# Editing an antibody against a toxin-antitoxin repressor

The surface this antibody covered ran from the target's N-terminus along a pair of strands and onto neighbouring helices. The strands offered exposed backbone, small hydrophobic side chains and a glutamate, while the helices were rich in arginine and lysine. The target was the cytotoxic translational repressor of a toxin-antitoxin stability system, or possibly one domain of it.

Target sequence: MNEVVYTRKAAKQLRRIQPVDSKAIRNECNKLTGMPNCSNVKALTNHEYQYRLRVGNFRVFFNFDGAICIVTIEEVKKRDERTY

Starting antibody Fv: VH: QVQLQQSGDDLVKPGASVKLSCKASGYTFTDYPMDWIKQRPGQGLEWIGRIYPGSGKTYYNEIFKGKATLTVDISSSTAYIQLSSLSSEDSAVYFCARLGDTTNFFAYWGQGTSVTVSS VL: DIQMTQSPASLSASVGETVTITCRTSGDTGYNIAWYQQKQGKSPQLLVYNADILADGVPSRFSGSGSVTQYTLKISSLQPEDFGNYYCQHNYYFKSTFGGGTKVEIK

Every structure and binding outcome here was predicted, with nothing measured in a laboratory. Numbering runs sequentially along each chain rather than following an antibody scheme. Each step edited the running best, initially the starting antibody, and was compared with it.

## Step 1: Light-chain Tyr92 to Ser

Changing light-chain Tyr92 to Ser, in CDR-L3, gave a design that underperformed badly in silico. The tyrosine had only grazed target Glu3 and Tyr6, yet with serine the complex could not be modelled reliably. Such faint contacts do not explain the loss, though the ring may have supported the loop's shape. The edit was dropped.

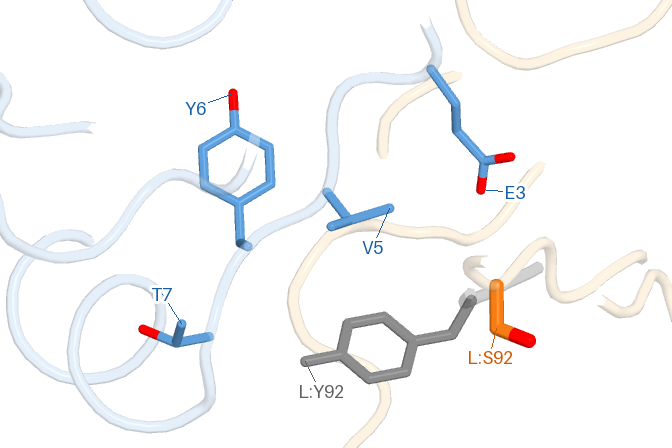
Light-chain Tyr92 to Ser near target Glu3, Val5 and Tyr6, with the old side chain gray, the new one orange and target residues blue. These views use one predicted model apiece and draw its polar contacts as dashes; some don't hold up in repeat predictions, and the text doesn't count them.

## Step 2: Heavy-chain Thr102 to Ser, light-chain Tyr31 to Arg

With heavy-chain Thr102 to Ser and light-chain Tyr31 to Arg, the antibody underperformed by a wide margin in silico. Thr102, in CDR-H3, had rested against target Asn30, and Tyr31, in CDR-L1, against target Leu14 and Arg26. The variant had no dependable placement. A positive charge beside Arg26 was a plausible culprit, but the edits were not separated, and both were discarded.

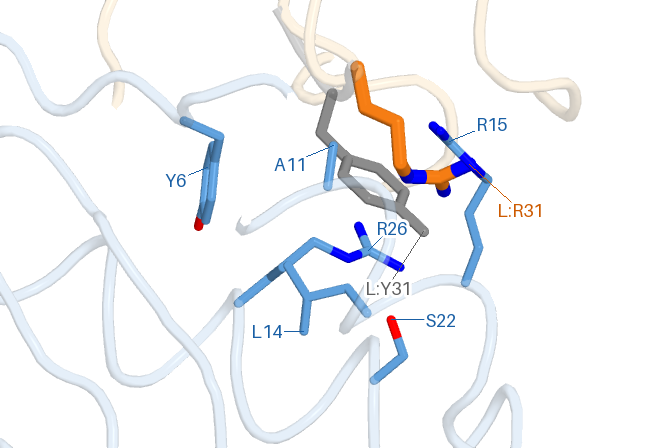
Light-chain Tyr31 to Arg, laid onto the earlier design's pose, near target Leu14, Arg15 and Arg26.

## Step 3: Light-chain Asn91 to Val

Light-chain Asn91 to Val outperformed the running best in silico and was carried forward. Both side chains only brushed target Glu3, and heavy-chain Asp31 lost its backbone hydrogen bond to target Met1, so the contacts did not account for the gain. The branched valine may have steadied CDR-L3.

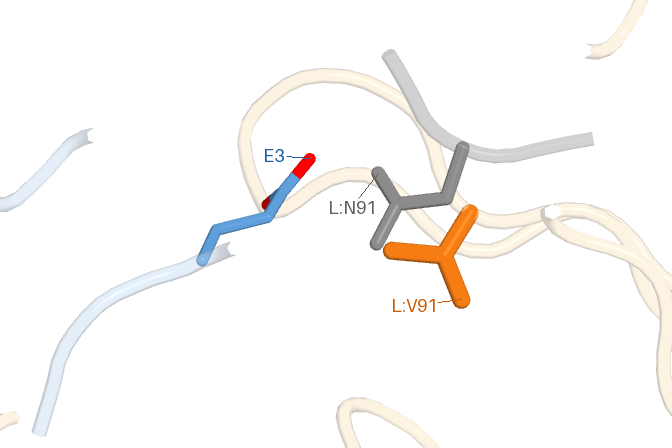
Light-chain Asn91 to Val beside target Glu3.

## Step 4: Heavy-chain Tyr52 to Thr, light-chain Asn32 to Ser

Pairing heavy-chain Tyr52 to Thr with light-chain Asn32 to Ser made little difference in silico. Tyr52, in CDR-H2, had been skimming target Met1, and Asn32, in CDR-L1, target Val4. Neither shorter replacement consistently reached the target, but there had been little to lose. Light-chain Phe94 picked up target Cys69, while heavy-chain Pro33 let go of Met1. The running best stood.

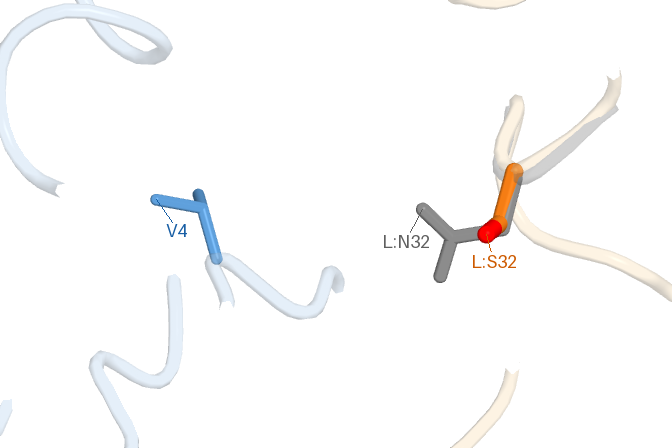
Light-chain Asn32 to Ser near target Val4.

## Step 5: Heavy-chain Thr102 to Asn, light-chain Tyr31 to Phe

The variant carrying heavy-chain Thr102 to Asn and light-chain Tyr31 to Phe outperformed in silico, becoming the running best. Asn102 lay against target Asn30 and Lys31, as threonine had. Phe31 kept the tyrosine's contacts with target Ala11, Leu14 and Arg26, and light-chain Phe94 gained one with target Cys69.

A ring without a hydroxyl might suit that largely hydrophobic patch, and an amide might suit the polar Asn30 and Lys31. With the partners unchanged and the edits made together, neither could be given the credit.

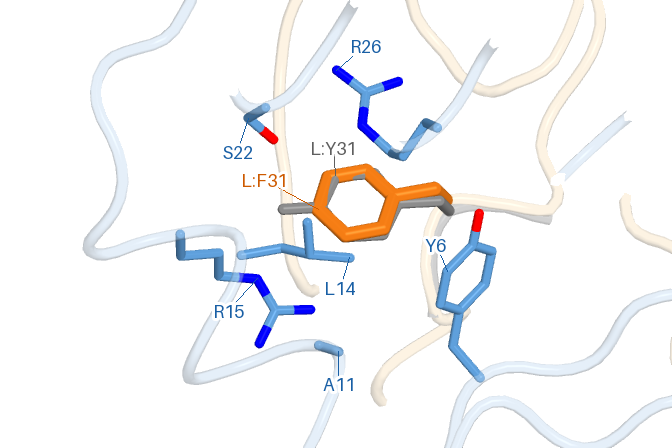
Light-chain Tyr31 to Phe among target Ala11, Leu14 and Arg26.

## Step 6: Light-chain Phe31 to Tyr and Phe94 to Asp

Light-chain Phe31 to Tyr together with Phe94 to Asp underperformed severely in silico. The restored tyrosine touched the same helical residues as before. In CDR-L3, Asp94 kept the backbone hydrogen bond to target Glu3 but gave up the ring's packing against Glu3, Cys69 and Ile70. It also placed a negative charge close to that glutamate. Repulsion and lost packing seemed the likelier causes, although the reversion may have contributed. Neither edit was kept.

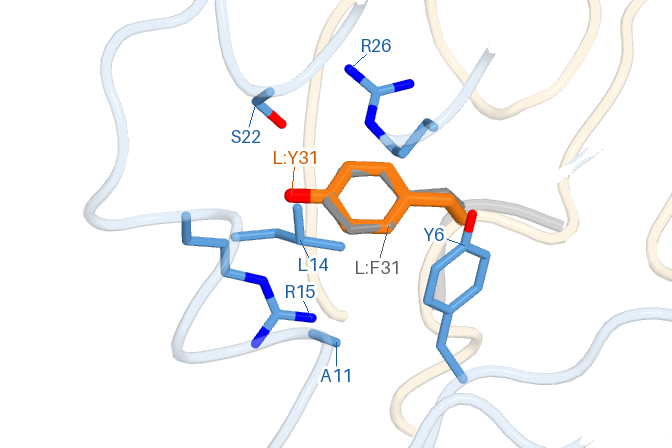
Light-chain Phe31 to Tyr near target Ala11, Leu14 and Arg26.

## Step 7: Light-chain Asn32 to Gln and Phe94 to His

Combining light-chain Asn32 to Gln with Phe94 to His outperformed the running best by a large margin in silico. Where asparagine had just brushed target Val4, the longer glutamine hydrogen-bonded to its backbone. His94 retained the backbone bond to target Glu3 and the packing against Cys69 and Ile70. It stopped packing against Glu3 but added a hydrogen bond to the backbone of target Ile68.

Elsewhere, heavy-chain Asp31 regained its backbone bond to target Met1, heavy-chain Tyr52 met Cys69, and light-chain Tyr92 settled against target Val5. Satisfying exposed backbone groups probably helped seat the whole antibody, though each edit's share was unknown. Both were carried forward.

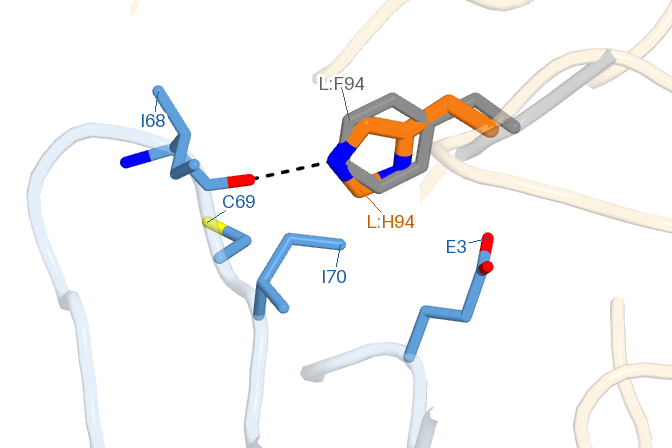
Light-chain Phe94 to His beside target Glu3, Ile68, Cys69 and Ile70.

## Step 8: Light-chain Asp28 to Leu and Phe31 to Met

A large underperformance in silico followed light-chain Asp28 to Leu and Phe31 to Met. Asp28 had formed a salt bridge with target Arg15, which leucine cannot make. Phe31 had covered target Ala11, Leu14 and Arg26 with a rigid ring, whereas methionine is flexible. Either change could have loosened CDR-L1's hold on the helices, but the modelled complex was too uncertain to tell. Both were rejected.

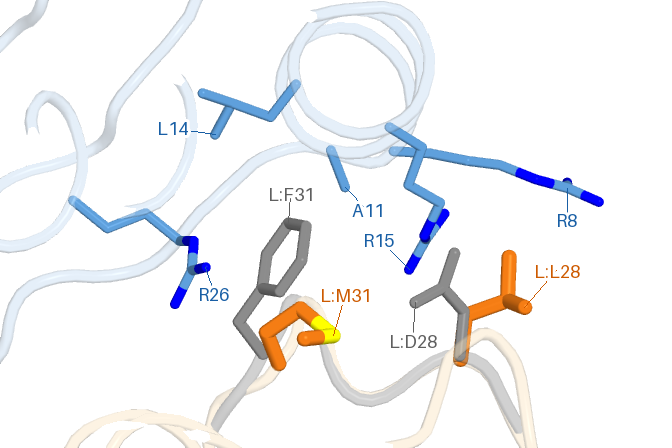
Light-chain Asp28 to Leu and Phe31 to Met, laid onto the earlier design's pose, near target Ala11, Leu14, Arg15 and Arg26.

## Step 9: Heavy-chain Asn104 to Arg, light-chain Ile53 to Tyr

Heavy-chain Asn104 to Arg plus light-chain Ile53 to Tyr heavily underperformed in silico. Asn104, in CDR-H3, had sat against target Glu3 and hydrogen-bonded to the backbone of Val4. Ile53, in CDR-L2, had leaned on target Lys23. Both replacements were bulkier, so crowding at either site might explain why no trustworthy arrangement emerged. The pair was set aside.

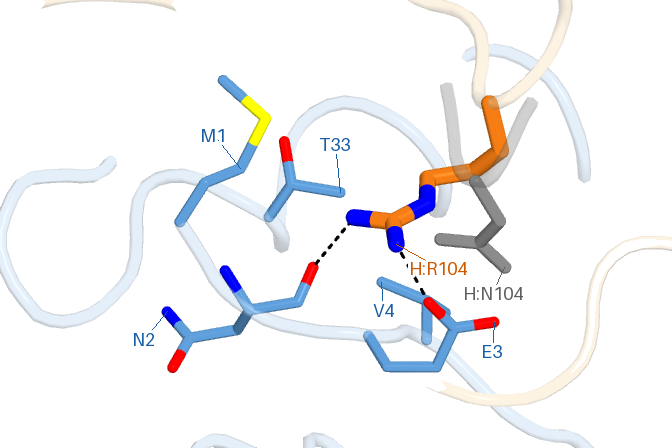
Heavy-chain Asn104 to Arg near target Asn2, Glu3 and Val4.

## Step 10: Heavy-chain Tyr32 to Thr

After heavy-chain Tyr32 to Thr, in CDR-H1, performance in silico was about the same. Threonine lay against target Met1 as tyrosine had, suggesting that this contact did not need an aromatic ring. The running best kept its tyrosine.

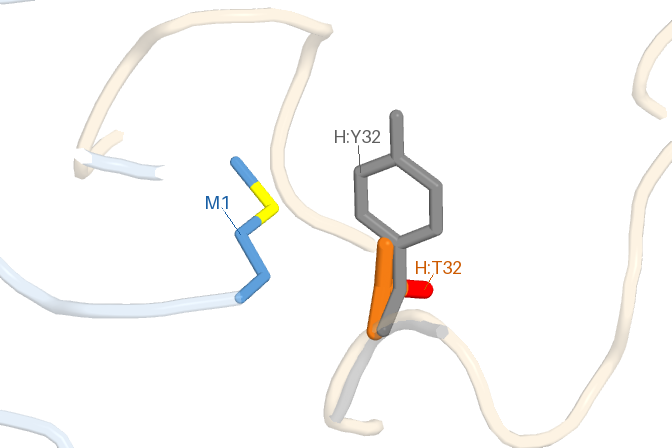
Heavy-chain Tyr32 to Thr beside target Met1.

## Step 11: Heavy-chain Thr103 to Ile

Heavy-chain Thr103 to Ile came out roughly level in silico. The threonine had lightly touched target Met1 and Thr33, and isoleucine grazed only Met1. Its CDR-H3 neighbours gained hydrogen bonds, Asn102 to target Thr33 and Asn104 to the backbone of target Asn2. These brought no clear predicted benefit, and the edit was not adopted.

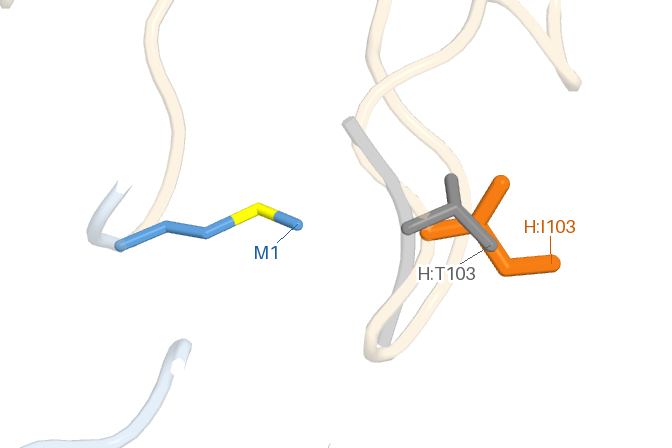
Heavy-chain Thr103 to Ile near target Met1.

## Step 12: Heavy-chain Asp31 to Glu and Asn104 to Ser

Heavy-chain Asp31 to Glu with Asn104 to Ser essentially matched the running best in silico, without replacing it. Glu31 preserved the bond to target Met1, as expected for one made between backbones. Ser104 lost the hydrogen bond to target Val4 and only skimmed Asn2, Glu3 and Val4. That bond appeared dispensable here, perhaps because light-chain Gln32 also engaged the Val4 backbone.

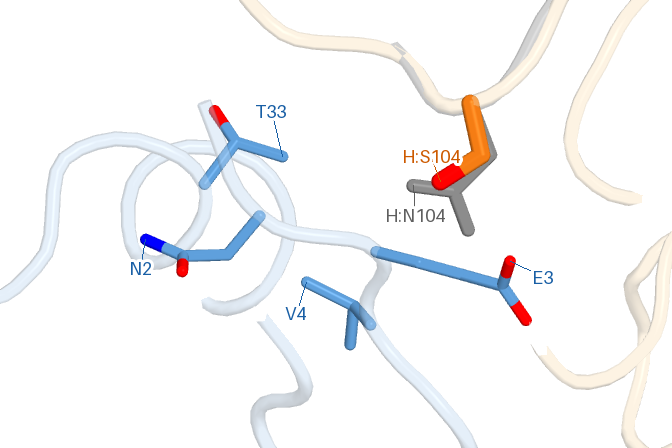
Heavy-chain Asn104 to Ser near target Asn2, Glu3 and Val4.

## Step 13: Light-chain Tyr93 to Leu

Light-chain Tyr93 to Leu neither outperformed nor underperformed appreciably in silico. Leucine gave up the tyrosine's contact with target Val5 but held on to Ile70 and the backbone hydrogen bond to Glu3. Those surviving contacts were apparently enough at this CDR-L3 position. Tyr93 stayed in the running best.

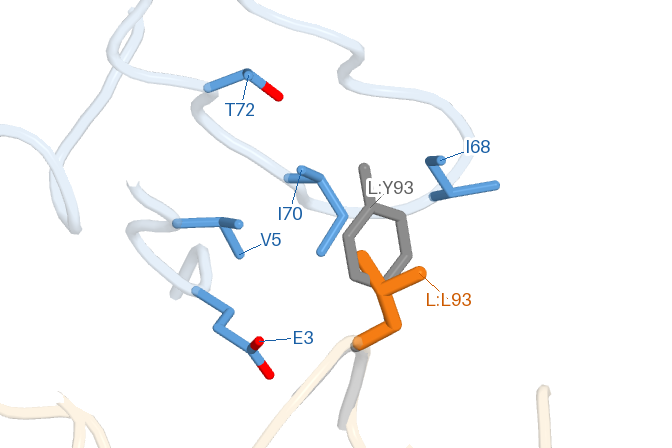
Light-chain Tyr93 to Leu near target Glu3, Val5 and Ile70.

## Step 14: Light-chain Gln32 to Leu and His94 to Phe

Making light-chain Gln32 to Leu and His94 to Phe caused the design to underperform sharply in silico. Leu32 traded the hydrogen bond to target Val4 for packing against Val5. Phe94 kept its backbone bond to target Glu3 and lay against Glu3, Cys69 and Ile70, but could not hydrogen-bond to Ile68.

The contacts that heavy-chain Asp31, heavy-chain Tyr52 and light-chain Tyr92 had gained in step 7 also vanished, while light-chain Ile53 picked up target Asn27. Hydrophobic contact seemed a poor substitute for the polar pair, though the edits again came together. Both were dropped.

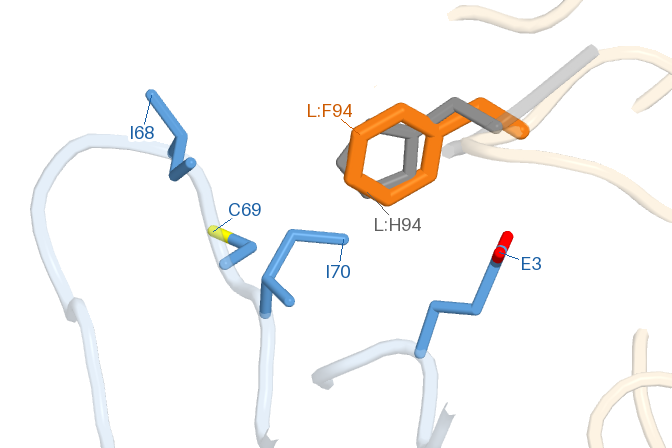
Light-chain His94 to Phe beside target Glu3, Ile68, Cys69 and Ile70.

## Step 15: Heavy-chain Tyr52 to Thr

On its own, heavy-chain Tyr52 to Thr left performance in silico about where it was. The tyrosine now rested on target Cys69, and threonine made no lasting contact with the target. That packing therefore seemed to contribute little. The running best was unchanged.

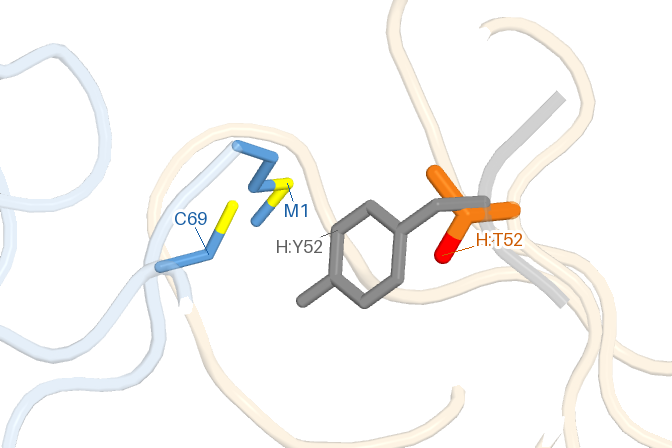
Heavy-chain Tyr52 to Thr near target Met1 and Cys69.

## Step 16: Heavy-chain Tyr52 to Val and Thr103 to Val

The result for heavy-chain Tyr52 to Val and Thr103 to Val was a near tie in silico. Val52 fell short of target Cys69, and Val103 brushed target Met1 but no longer Thr33. The CDR-H3 hydrogen bonds from step 11 reappeared, and light-chain Phe31 reached target Tyr6. Extra contacts again did not translate into a predicted gain, so neither edit was retained.

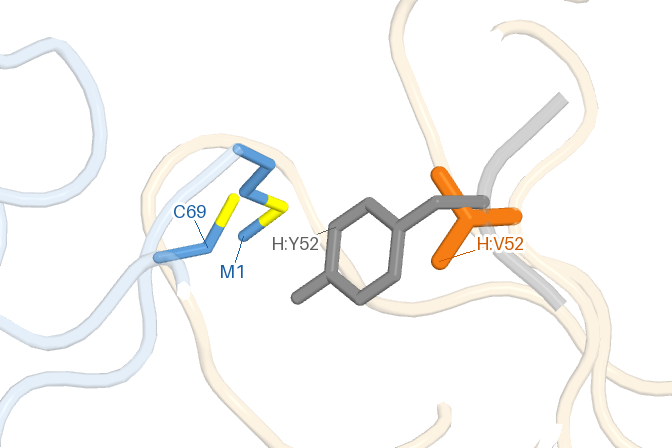
Heavy-chain Tyr52 to Val near target Met1 and Cys69.

## Step 17: Heavy-chain Tyr32 to Ser, light-chain Tyr93 to Gln

Heavy-chain Tyr32 to Ser alongside light-chain Tyr93 to Gln performed on a par with the running best in silico. Ser32 kept only a faint contact with target Met1. Gln93, like leucine earlier, lost target Val5 while preserving the Ile70 contact and the backbone bond to Glu3. Neither ring seemed essential, but the variant was not carried forward.

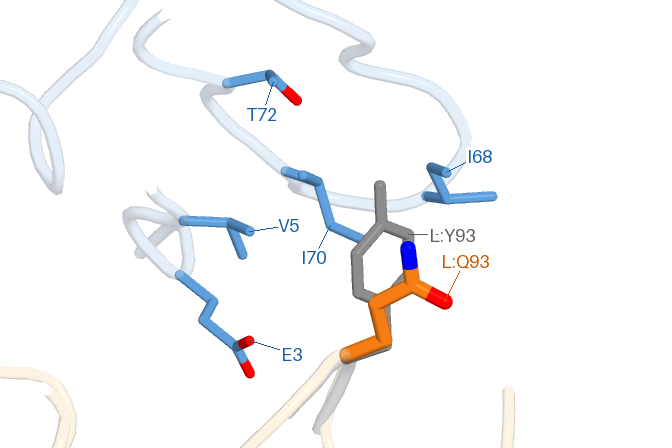
Light-chain Tyr93 to Gln near target Glu3, Val5 and Ile70.

## Step 18: Heavy-chain Asp101 to Gly, light-chain Tyr49 to Leu

No real change in silico came from heavy-chain Asp101 to Gly and light-chain Tyr49 to Leu. Asp101, in CDR-H3, had grazed target Met1 and Thr33, which glycine no longer did reliably. Framework position 49 just touched target Asn30 with either side chain. Both sites looked peripheral, and the running best remained.

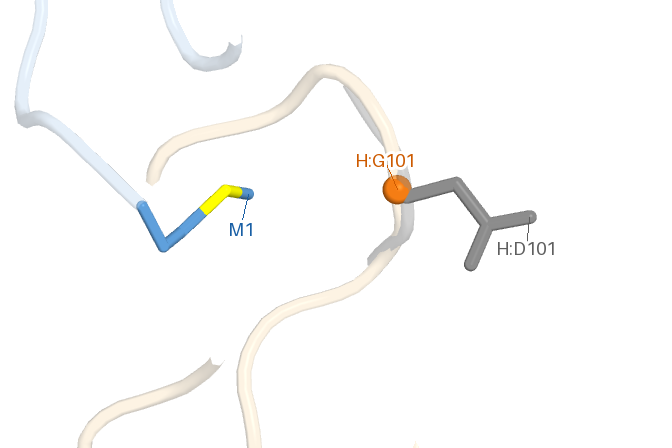
Heavy-chain Asp101 to Gly near target Met1.

## The resulting antibody

The overall best was the design from step 7, which far outperformed the start in silico and had a confidently predicted interface. It carried heavy-chain Thr102 to Asn and light-chain Tyr31 to Phe, Asn32 to Gln, Asn91 to Val and Phe94 to His.

Final sequence: VH: QVQLQQSGDDLVKPGASVKLSCKASGYTFTDYPMDWIKQRPGQGLEWIGRIYPGSGKTYYNEIFKGKATLTVDISSSTAYIQLSSLSSEDSAVYFCARLGDNTNFFAYWGQGTSVTVSS VL: DIQMTQSPASLSASVGETVTITCRTSGDTGFQIAWYQQKQGKSPQLLVYNADILADGVPSRFSGSGSVTQYTLKISSLQPEDFGNYYCQHVYYHKSTFGGGTKVEIK

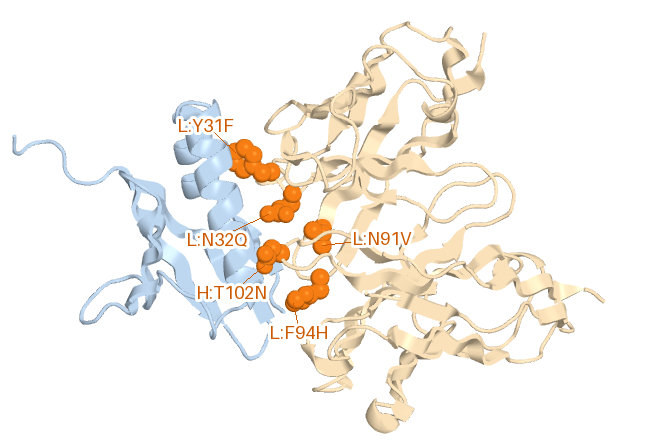
The whole final complex, with the target pale blue, the binder pale orange and side chains that differ from the start as orange spheres.

## What the predictions favored

Along the target's strands and adjoining loop, the predictions favored polar light-chain side chains able to reach exposed backbone: Gln32 for target Val4, together with His94 for target Ile68, its ring also covering Cys69 and Ile70. CDR-L3 did best with Val91 and Tyr92, while position 93, which bonded to target Glu3 through its backbone, accepted leucine or glutamine.

On the helices, the favored design set light-chain Phe31 against target Ala11, Leu14 and Arg26, and heavy-chain Asn102 against target Asn30 and Lys31. Acidic light-chain Asp28 and Asp52 paired with target Arg15 and Arg26, though Asp52 was never varied. Heavy-chain positions 31, 32, 52, 101 and 103 tolerated the substitutions tried, as did 104 with serine.

The clearest predicted warning was against shrinking light-chain Tyr92 to serine. Paired edits also argued, less specifically, against an acid beside target Glu3, a base beside target Arg26, and extra bulk at heavy-chain 104 or light-chain 53. The predictions likewise disfavored giving up the Asp28 salt bridge along with the Phe31 ring, or replacing Gln32 and His94 with purely hydrophobic side chains.